Interviewer: The target is Universal stress protein F from Thalassobacter, and the sequence here may be just one domain of it. The binder is a 79-residue minibinder.
Target sequence: MFKTVLIAVDVSEEAETQRILSAAKALTADWDCALHVINVVPSVGMAVVGSFLSDDFEARSKEAAHVQLMEAIADANLNARTHVLTGKVYDMILTEAEALGADLILVGSHQPELQDFLLGANAARIVRHAKASVLVLRD
Starting binder sequence: HSVVREGDIIYIDLPGETSPEEALRIVKEGFPEDVKELEVTLRESVAMKLAKEIFEMAAEAGKKLNLIVDSYARLRRHQ

The predicted pose of the binder on its target:
């Protein structure tokens, strides 16, 4: 049975985050498993933009995301370890899943303008490349 | 419903009217010995119970499962 579950959220999307955490809680309620919740803060992408932003800005952004993540988990009454990383979203999720030995990854895909058979880019990459099983909540 | 095999992956698409009992039967029949991975699409917002049962079935069979669950809001948008 599943032993380590990684749940990916974007805490800036409050309603989606709560939907994902609620689903994770319902899915794993009877499982004797470790839960991990990850929020990935995108890296500053352009070199010009990056040179105007200090390391202090990135540290404050991660701290704010961590506070939001702790609040979201408390609101959902979920018992989980928390992780805040910076980088490309799908890459950090895949890397962390392997580091943790996750056997299940839970992600959202909220792209309302996409055709109904498509996944968002991050979810599609995770489904394609994960060694773990994947649940996608497509909204 | 549809069941399509492409290489080592079986793809199952379950319409929203599919009963939980029928869904589980279709997924169970989609696990031949030589297939390691299953991708199932559900159109159901209500029951993580069905999703949970499908994941448990795949895990007991030693199969990797990608499960995609469409929300009610998405289904309404595409009507």
């Amino acid at each position: 049975m599943f032993k380590t579950v990684l749940i990916a959220v974007d805490v800036s999307e409050e309603a989606e985050t709560q939907r994902i955490l609620s689903a994770a809680k319902a899915l794993t309620a009877d499982w004797d498993c470790a839960l991990h919740v990850i929020n990935v803060v995108p890296s500053v992408g352009m070199a010009v933009v990056g040179s105007f932003l200090s390391d202090d800005f990135e540290a404050r952004s991660k701290e704010a995301a961590h506070v939001q993540l702790m609040e979201a988990i408390a609101d959902a009454n979920l018992n989980a370890r928390t992780h805040v990383l910076t980088g490309k979203v799908y890459d950090m999720i895949l890397t962390e899943a392997e580091a943790l030995g996750a056997d299940l990854i839970l992600v959202g895909s909220h792209q309302p303008e996409l055709q109904d058979f498509l996944l968002g880019a991050n979810a599609a990459r995770i489904v394609r490349h994960a060694k773990a099983s994947v649940l996608v909540l497509r909204d | 419903h549809s069941v399509v095999r492409e290489g080592d992956i079986i793809y199952i698409d379950l319409p929203g009217e599919t009963s939980p009992e029928e869904a589980l039967r279709i997924v169970k029949e989609g696990f031949p010995e030589d297939v390691k991975e299953l991708e199932v699409t559900l159109r159901e917002s209500v029951a993580m119970k069905l999703a949970k049962e499908i994941f448990e079935m795949a895990a007991e069979a030693g199969k990797k499962l990608n499960l995609i669950v469409d929300s009610y809001a998405r289904l309404r948008r595409h009507q």
What kind of protein is this, and where does the binder sit?

Designer: It belongs to the universal stress proteins, a widespread family linked to survival under stress. The site combines a helix carrying Arg19, Ser22, Ala23, Ala26 and Leu27, a strand running from Ser133 to Leu137, and nearby loops with Met1, Phe2, Asp30, Trp31, Arg138 and Asp139. The binder lays its helix 2 over the greasy part and pairs its strand 4 with the target's strand, backbone to backbone. Its Phe55 sits in the middle, touching the target's Phe2, Trp31, Leu104 and Ser133 to Leu135.

Interviewer: How should the outcomes be read?

Designer: As computation, not measurement: both the structures and the scores at the interface are predicted. Each step is compared with the parent sequence, the best design so far. Whether any of these designs really binds is unknown.

Interviewer: The first step pairs p.Phe55Tyr, in helix 2, with p.Ile68Tyr, in strand 4. What happens?

Designer: The pair scores far below the parent sequence, which stays. Tyr55 keeps most of Phe55's contacts and adds side-chain hydrogen bonds to the backbone of the target's Val134 and Leu135. Tyr68 still touches Leu119, Val136 and Arg138. One possible reason is that two added hydroxyls suit this largely nonpolar surface poorly, but the step cannot say which substitution matters more.

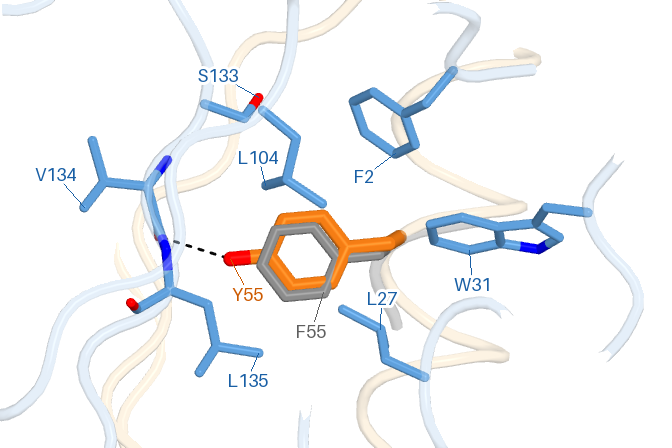
Close-up of p.Phe55Tyr beside the target's Phe2, Leu27, Trp31, Leu104, Ser133, Val134 and Leu135, with the old side chain gray, the new one orange and the target's residues blue. These views use one predicted model apiece and draw its polar contacts as dashes; the text goes by what most predictions agree on, which may be fewer bonds.

Interviewer: Next is p.Lys63Gly, in the loop before strand 4.

Designer: It is predicted to bind worse, so the parent sequence is kept. Position 63 only grazes the target's Ser133 before and after, and the one loss elsewhere is Lys52's contact with Leu27. The contacts explain little; glycine's extra flexibility may loosen the loop.

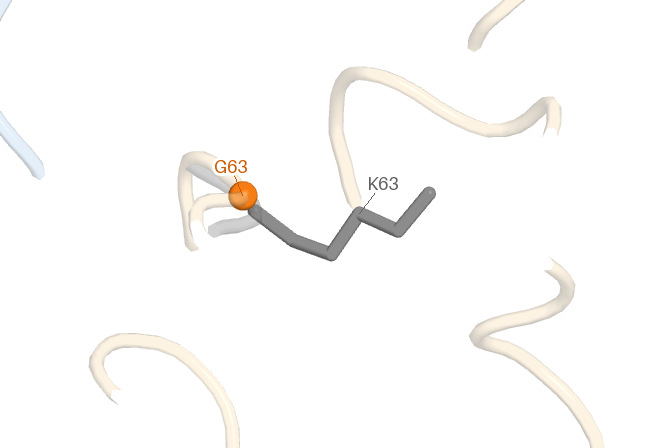
Close-up of p.Lys63Gly, with no target residue close enough to be drawn.

Interviewer: Then p.Leu67Arg, in strand 4.

Designer: This one is predicted to destabilize the complex severely, and it is not carried forward. In the parent sequence, Leu67 pairs through its backbone with the target's Val134 and Val136 while its side chain rests on Leu135. With Arg67, the prediction no longer settles on a trustworthy placement. A likely reason is that a long, charged side chain is costly to bury against leucine.

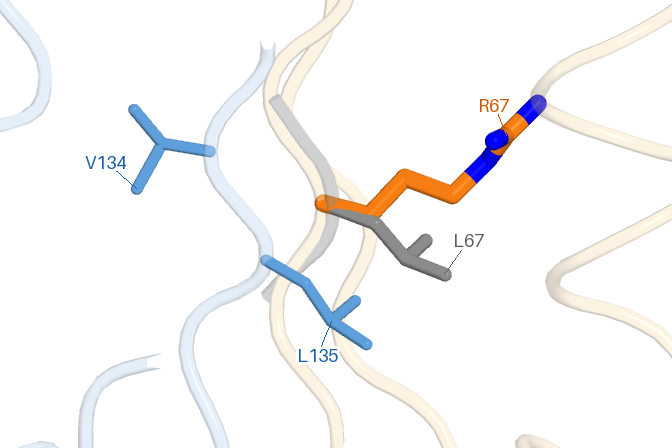
Close-up of p.Leu67Arg beside the target's Val134 and Leu135.

Interviewer: The next step joins p.Ile10Leu, in strand 2, with p.Arg74Glu, in the loop after strand 4.

Designer: Together they score above the parent sequence and become the new one. Residue 10 has no steady contact with the target in either form. Arg74 starts out with side-chain hydrogen bonds to the backbone of the target's Gln115 and Asp116, but also lies near Arg138, another positive charge. Glu74 gives up all those contacts. Relief from that repulsion may help, though the two substitutions are not tested apart.

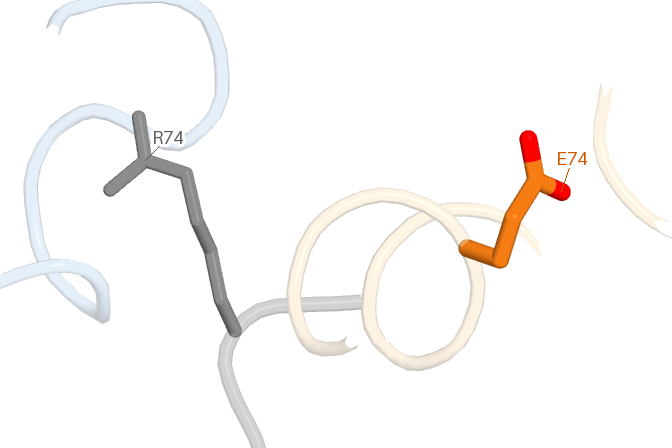
Close-up of p.Arg74Glu, with the old binder laid onto the new pose and no target residue close enough to be drawn.

Interviewer: Now p.Glu17Gly, in a loop, together with p.Ala59Val, in helix 2.

Designer: There is essentially no change in score, and the parent sequence stands. Residue 17 doesn't touch the target. Ala59 rests on the target's Phe2, and Val59 reaches Met1 as well, while Ser71 loses a side-chain hydrogen bond to the backbone of Arg138. The small gain in greasy contact may simply be too little to register.

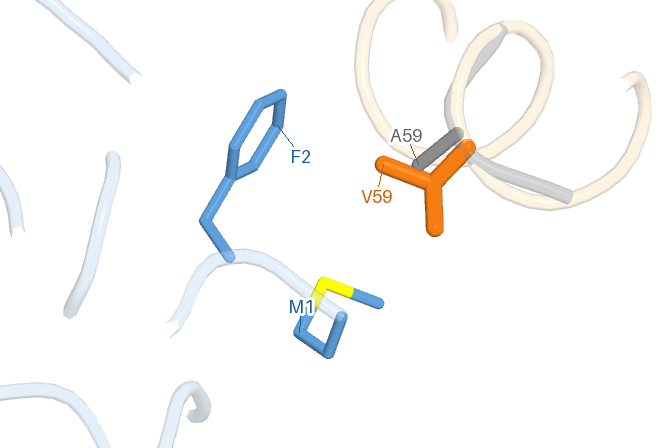
Close-up of p.Ala59Val beside the target's Met1 and Phe2.

Interviewer: What about p.Tyr72Phe, in the loop after strand 4?

Designer: It is predicted to bind better, and it replaces the parent sequence. Tyr72 touches the target's Arg138 and Asp139, with a side-chain hydrogen bond to the backbone of Asp139. Phe72 instead settles on Ala23, Leu135 and Leu137. Ser71 loses its hydrogen bonds to Arg138 and Asp139, so the gain comes despite fewer polar links. The likely reason is that a ring without a hydroxyl is more at home among nonpolar side chains.

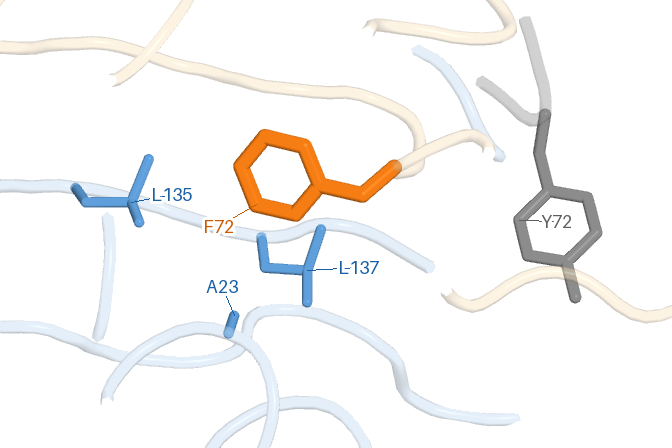
Close-up of p.Tyr72Phe beside the target's Ala23, Leu135 and Leu137, with the old binder laid onto the new pose.

Interviewer: The following step combines p.Glu17Gly with p.Pro32Arg, both in loops.

Designer: The score barely moves, and the parent sequence remains. Neither position has a steady contact with the target before or after, which fits the flat result.

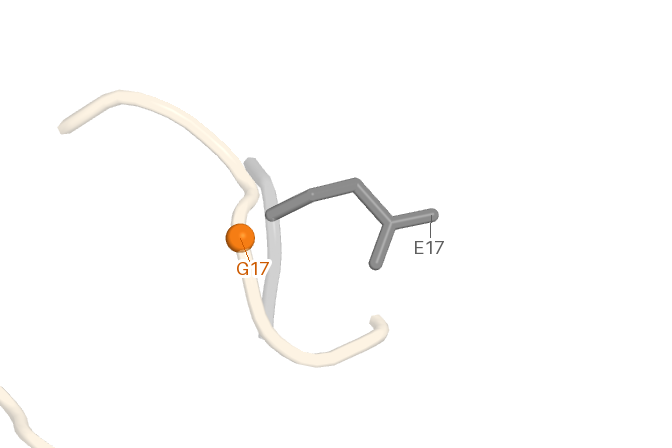
Close-up of p.Glu17Gly, with no target residue close enough to be drawn.

Interviewer: Then a pair in strand 4: p.Leu65Glu and p.Leu67Lys.

Designer: The pair scores far below the parent sequence and is dropped. Leu65 pairs through its backbone with the target's Ser133 and Val134, and Leu67 with Val134 and Val136 while covering Leu135. In the variant, neither residue has a reliable placement. Two charges entering a strand that lies against nonpolar residues probably cost too much, but the shares of blame can't be divided.

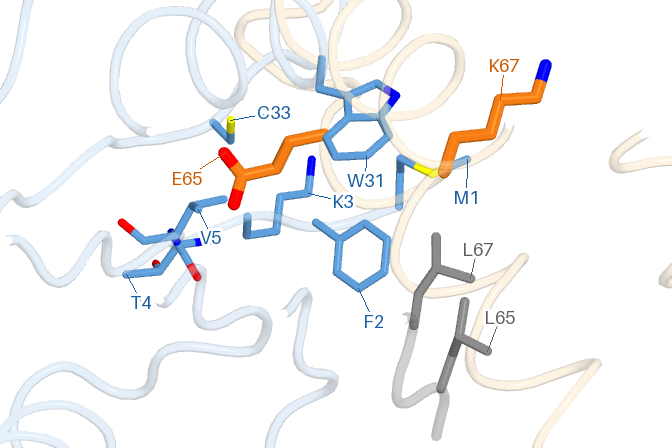
Close-up of p.Leu65Glu and p.Leu67Lys, laid onto the earlier design's pose, with the target's Met1, Phe2, Lys3, Thr4, Val5, Trp31 and Cys33.

Interviewer: Next, p.Tyr11Ile, in strand 2.

Designer: It is predicted to bind about as well as the parent sequence, which is retained. Tyr11 only brushes the target's Arg128, and Ile11 has no steady contact, so there is little to lose.

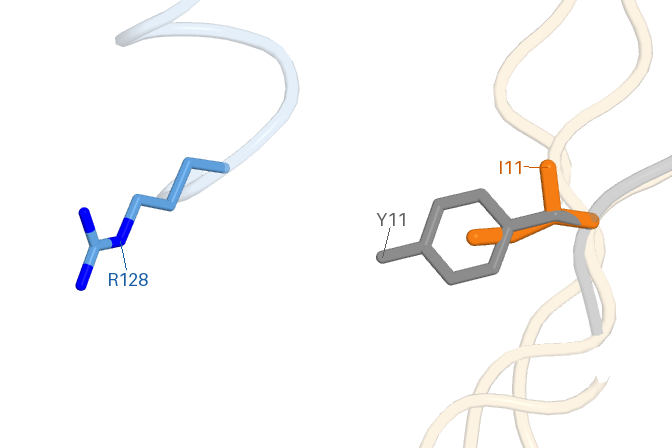
Close-up of p.Tyr11Ile beside the target's Arg128.

Interviewer: Position 63 comes up again, with p.Lys63Arg.

Designer: This time the score is level, and the parent sequence doesn't change. Arg63 grazes the target's Ser133 just as Lys63 does, and Ala59 picks up a contact with Met1. The swap keeps the positive charge and a long side chain, which may be why it is tolerated.

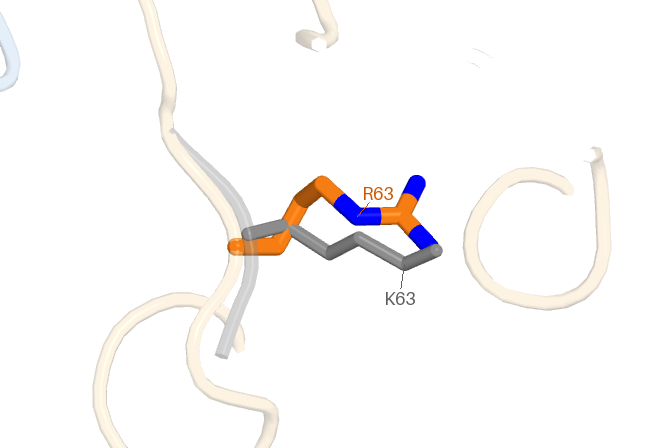
Close-up of p.Lys63Arg, with no target residue close enough to be drawn.

Interviewer: Now p.Arg43Pro, in strand 3, with p.Glu56Lys, in helix 2.

Designer: The combination scores below the parent sequence and goes no further. Glu56 touches the target's Met1 and Trp31 and hydrogen-bonds to Trp31; Lys56 keeps only Met1. Phe55 also loses Trp31. Pro43 no longer places a positive charge near the target's Arg138, and Glu44 gains a salt bridge with Arg19, yet neither makes up the difference. Weaker contact with Trp31 is a plausible cause, but proline could also disturb its strand.

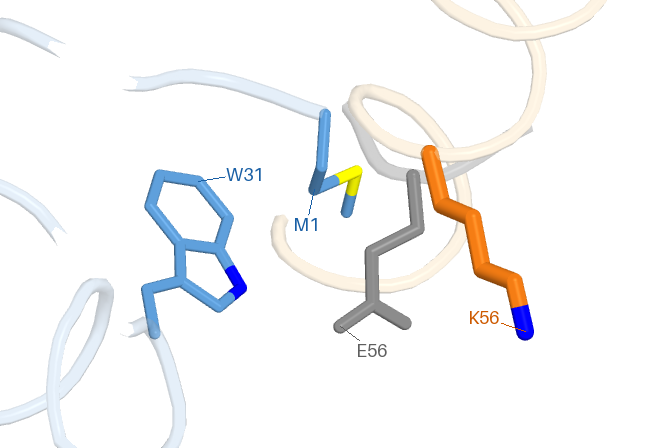
Close-up of p.Glu56Lys beside the target's Met1 and Trp31.

Interviewer: What does p.Val69Phe do, in strand 4?

Designer: It is predicted to bind worse, leaving the parent sequence in place. Both side chains lie on the target's Leu135 and Leu137, and the backbone pairing with Val136 survives, but the pairing with Arg138 is lost and the whole pose shifts. Phenylalanine is probably too bulky here.

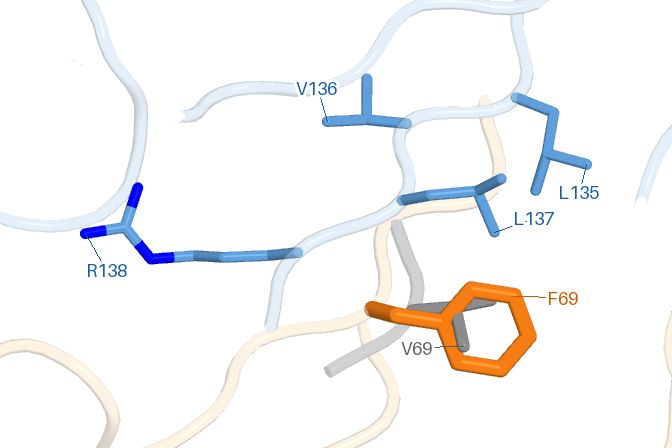
Close-up of p.Val69Phe beside the target's Leu135, Val136, Leu137 and Arg138.

Interviewer: The next step is p.Leu65Asp, in strand 4, plus p.Leu75Arg, in the loop after it.

Designer: Together they are predicted to destabilize the complex badly, so neither is adopted. Leu65 loses its backbone pairing with the target's Ser133 and Val134, and Asp65 touches Lys131 instead. Leu75 rests on Arg19, Ser22 and Ala23, whereas Arg75 holds nothing steadily. The binder also shifts. Trading two greasy side chains for charged ones is the likely trouble, with no way to separate them.

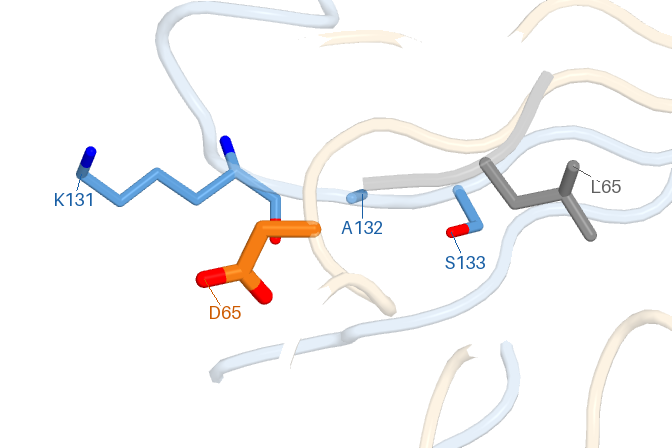
Close-up of p.Leu65Asp beside the target's Lys131, Ala132 and Ser133, with the old binder laid onto the new pose.

Interviewer: Then p.Lys52Arg, in helix 2.

Designer: No real difference in score, and the parent sequence holds. Lys52 has a salt bridge with the target's Asp30. Arg52 loses it but gains a side-chain hydrogen bond to the backbone of Ala26, and both touch Leu27 and Trp31. One polar link may stand in for the other.

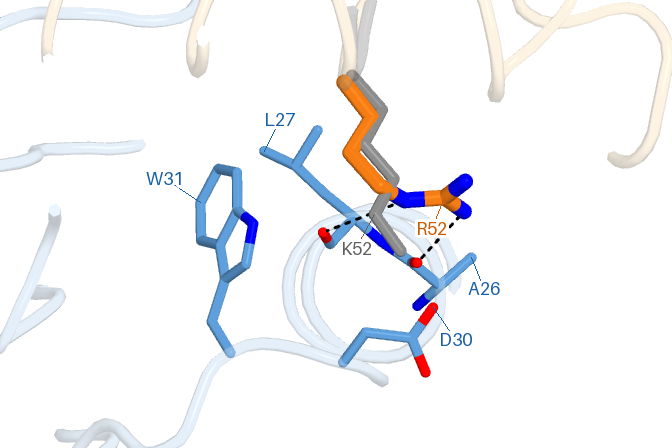
Close-up of p.Lys52Arg beside the target's Ala26, Leu27, Asp30 and Trp31.

Interviewer: And p.Lys52Val together with p.Lys64Ile, in strand 4?

Designer: Again the score is about equal, and nothing is carried forward. Val52 keeps Leu27 but gives up Trp31 and the salt bridge with Asp30. Ile64 loses a side-chain hydrogen bond to the backbone of Ala132 and only skims Lys131, Ala132 and Ser133. The contacts alone would suggest a loss, so they don't explain this result.

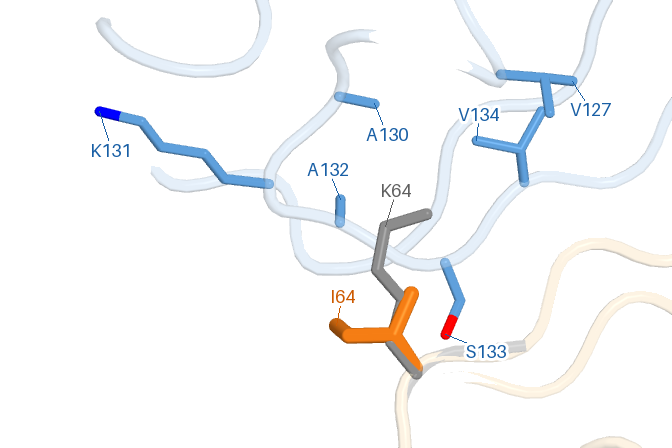
Close-up of p.Lys64Ile beside the target's Val127, Ala130, Lys131, Ala132, Ser133 and Val134.

Interviewer: Next, p.Ile68Leu, in strand 4.

Designer: It scores on a par with the parent sequence, which stays. Ile68 touches the target's Leu119, Val136 and Arg138, while Leu68 keeps only Val136. Similar size and greasiness may be enough at this spot.

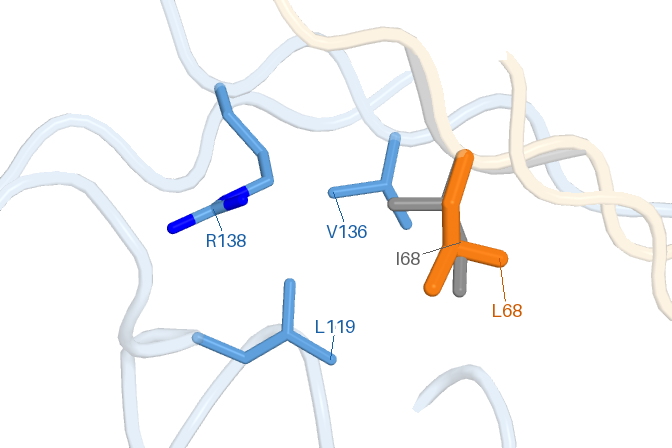
Close-up of p.Ile68Leu beside the target's Leu119, Val136 and Arg138.

Interviewer: Helix 2 again: p.Phe55Arg.

Designer: The predicted binding is far worse, and the substitution is rejected. Phe55 touches the target's Phe2, Leu27, Trp31, Leu104, Ser133, Val134 and Leu135. Arg55 leaves the prediction without a dependable binding arrangement. A charged side chain is a poor replacement for an aromatic ring in such a greasy setting.

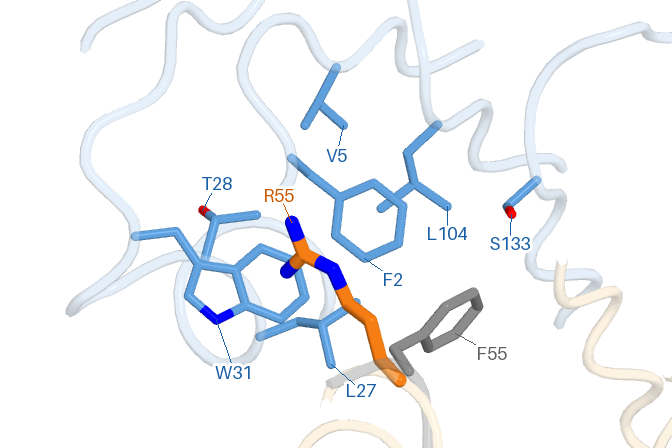
Close-up of p.Phe55Arg, laid onto the earlier design's pose, with the target's Phe2, Val5, Leu27, Thr28, Trp31, Leu104 and Ser133.

Interviewer: Now p.Leu67Ile, in strand 4, with p.Asp70Glu, in the loop just after.

Designer: The pair scores below the parent sequence and is set aside. Ile67 keeps Leu67's listed contacts. Glu70 keeps the salt bridge with the target's Arg138 but loses the backbone pairing with Asp139. That loss may matter, although the substitutions aren't tested separately.

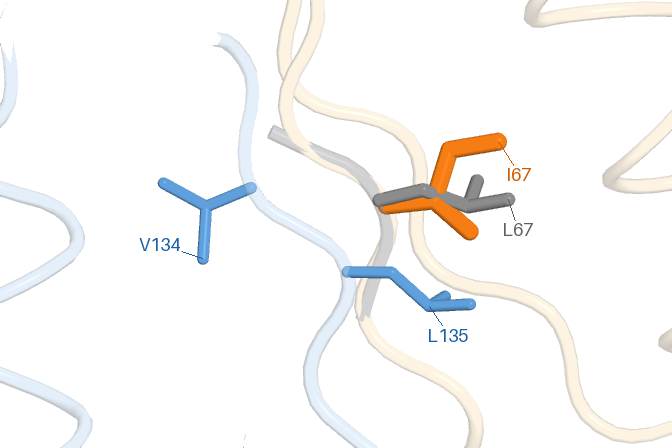
Close-up of p.Leu67Ile beside the target's Val134 and Leu135.

Interviewer: And p.Glu60Tyr, in helix 2?

Designer: It is predicted to make no meaningful difference, so the parent sequence is unchanged. Glu60 barely meets the target's Met1, and Tyr60 has no steady contact at all.

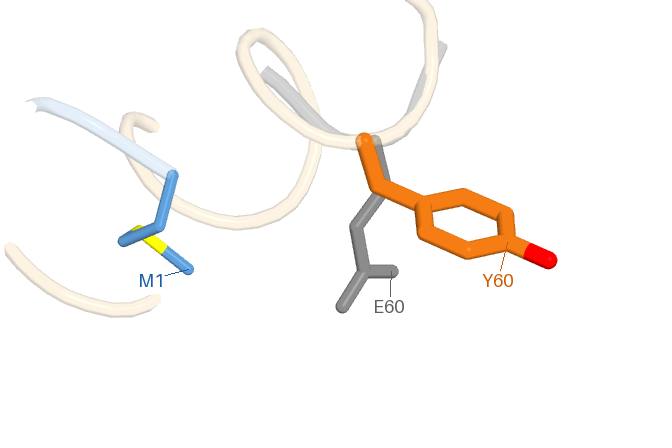
Close-up of p.Glu60Tyr beside the target's Met1.

Interviewer: Which design stands at the end?

Designer: The one carrying p.Ile10Leu, p.Arg74Glu and p.Tyr72Phe, which scores far above the starting design.
Final binder sequence: HSVVREGDILYIDLPGETSPEEALRIVKEGFPEDVKELEVTLRESVAMKLAKEIFEMAAEAGKKLNLIVDSFAELRRHQ

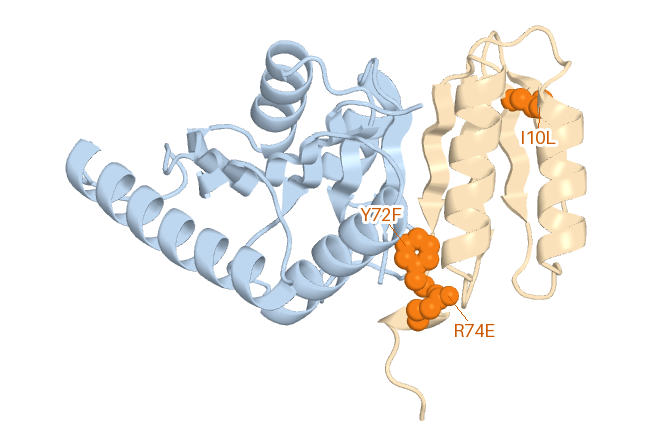
The whole final complex, with the target pale blue, the binder pale orange and the side chains that differ from the start shown as orange spheres.

Interviewer: So what does this target want from a binder?

Designer: The predictions favor a greasy core held by a paired strand. Position 55 wants phenylalanine: arginine alone is ruinous there, and tyrosine fails in company with p.Ile68Tyr. Position 67 wants leucine, since arginine alone is just as damaging; isoleucine is unproven, having been tried only alongside p.Asp70Glu. Leucine also looks right at 65 and 75, though charges there were tested only in pairs. Position 69 favors valine over bulkier phenylalanine, 68 accepts isoleucine or leucine, and 72 prefers phenylalanine to tyrosine, facing the target's Ala23, Leu135 and Leu137.

Interviewer: And the polar positions?

Designer: Near the target's Arg138, the predictions favor keeping Asp70 and avoiding extra positive charge at 74, with the caution that both were tested in pairs. Glu56 seems worth keeping for Trp31, with the same doubt. Position 52 is forgiving, and 63 accepts arginine but not glycine. Positions that hardly touch the target, such as 11 and 60, offer little to gain. Above all, avoid placing charge in the greasy center, and don't count hydrogen bonds as progress in themselves: p.Tyr72Phe loses several and is still predicted to bind better.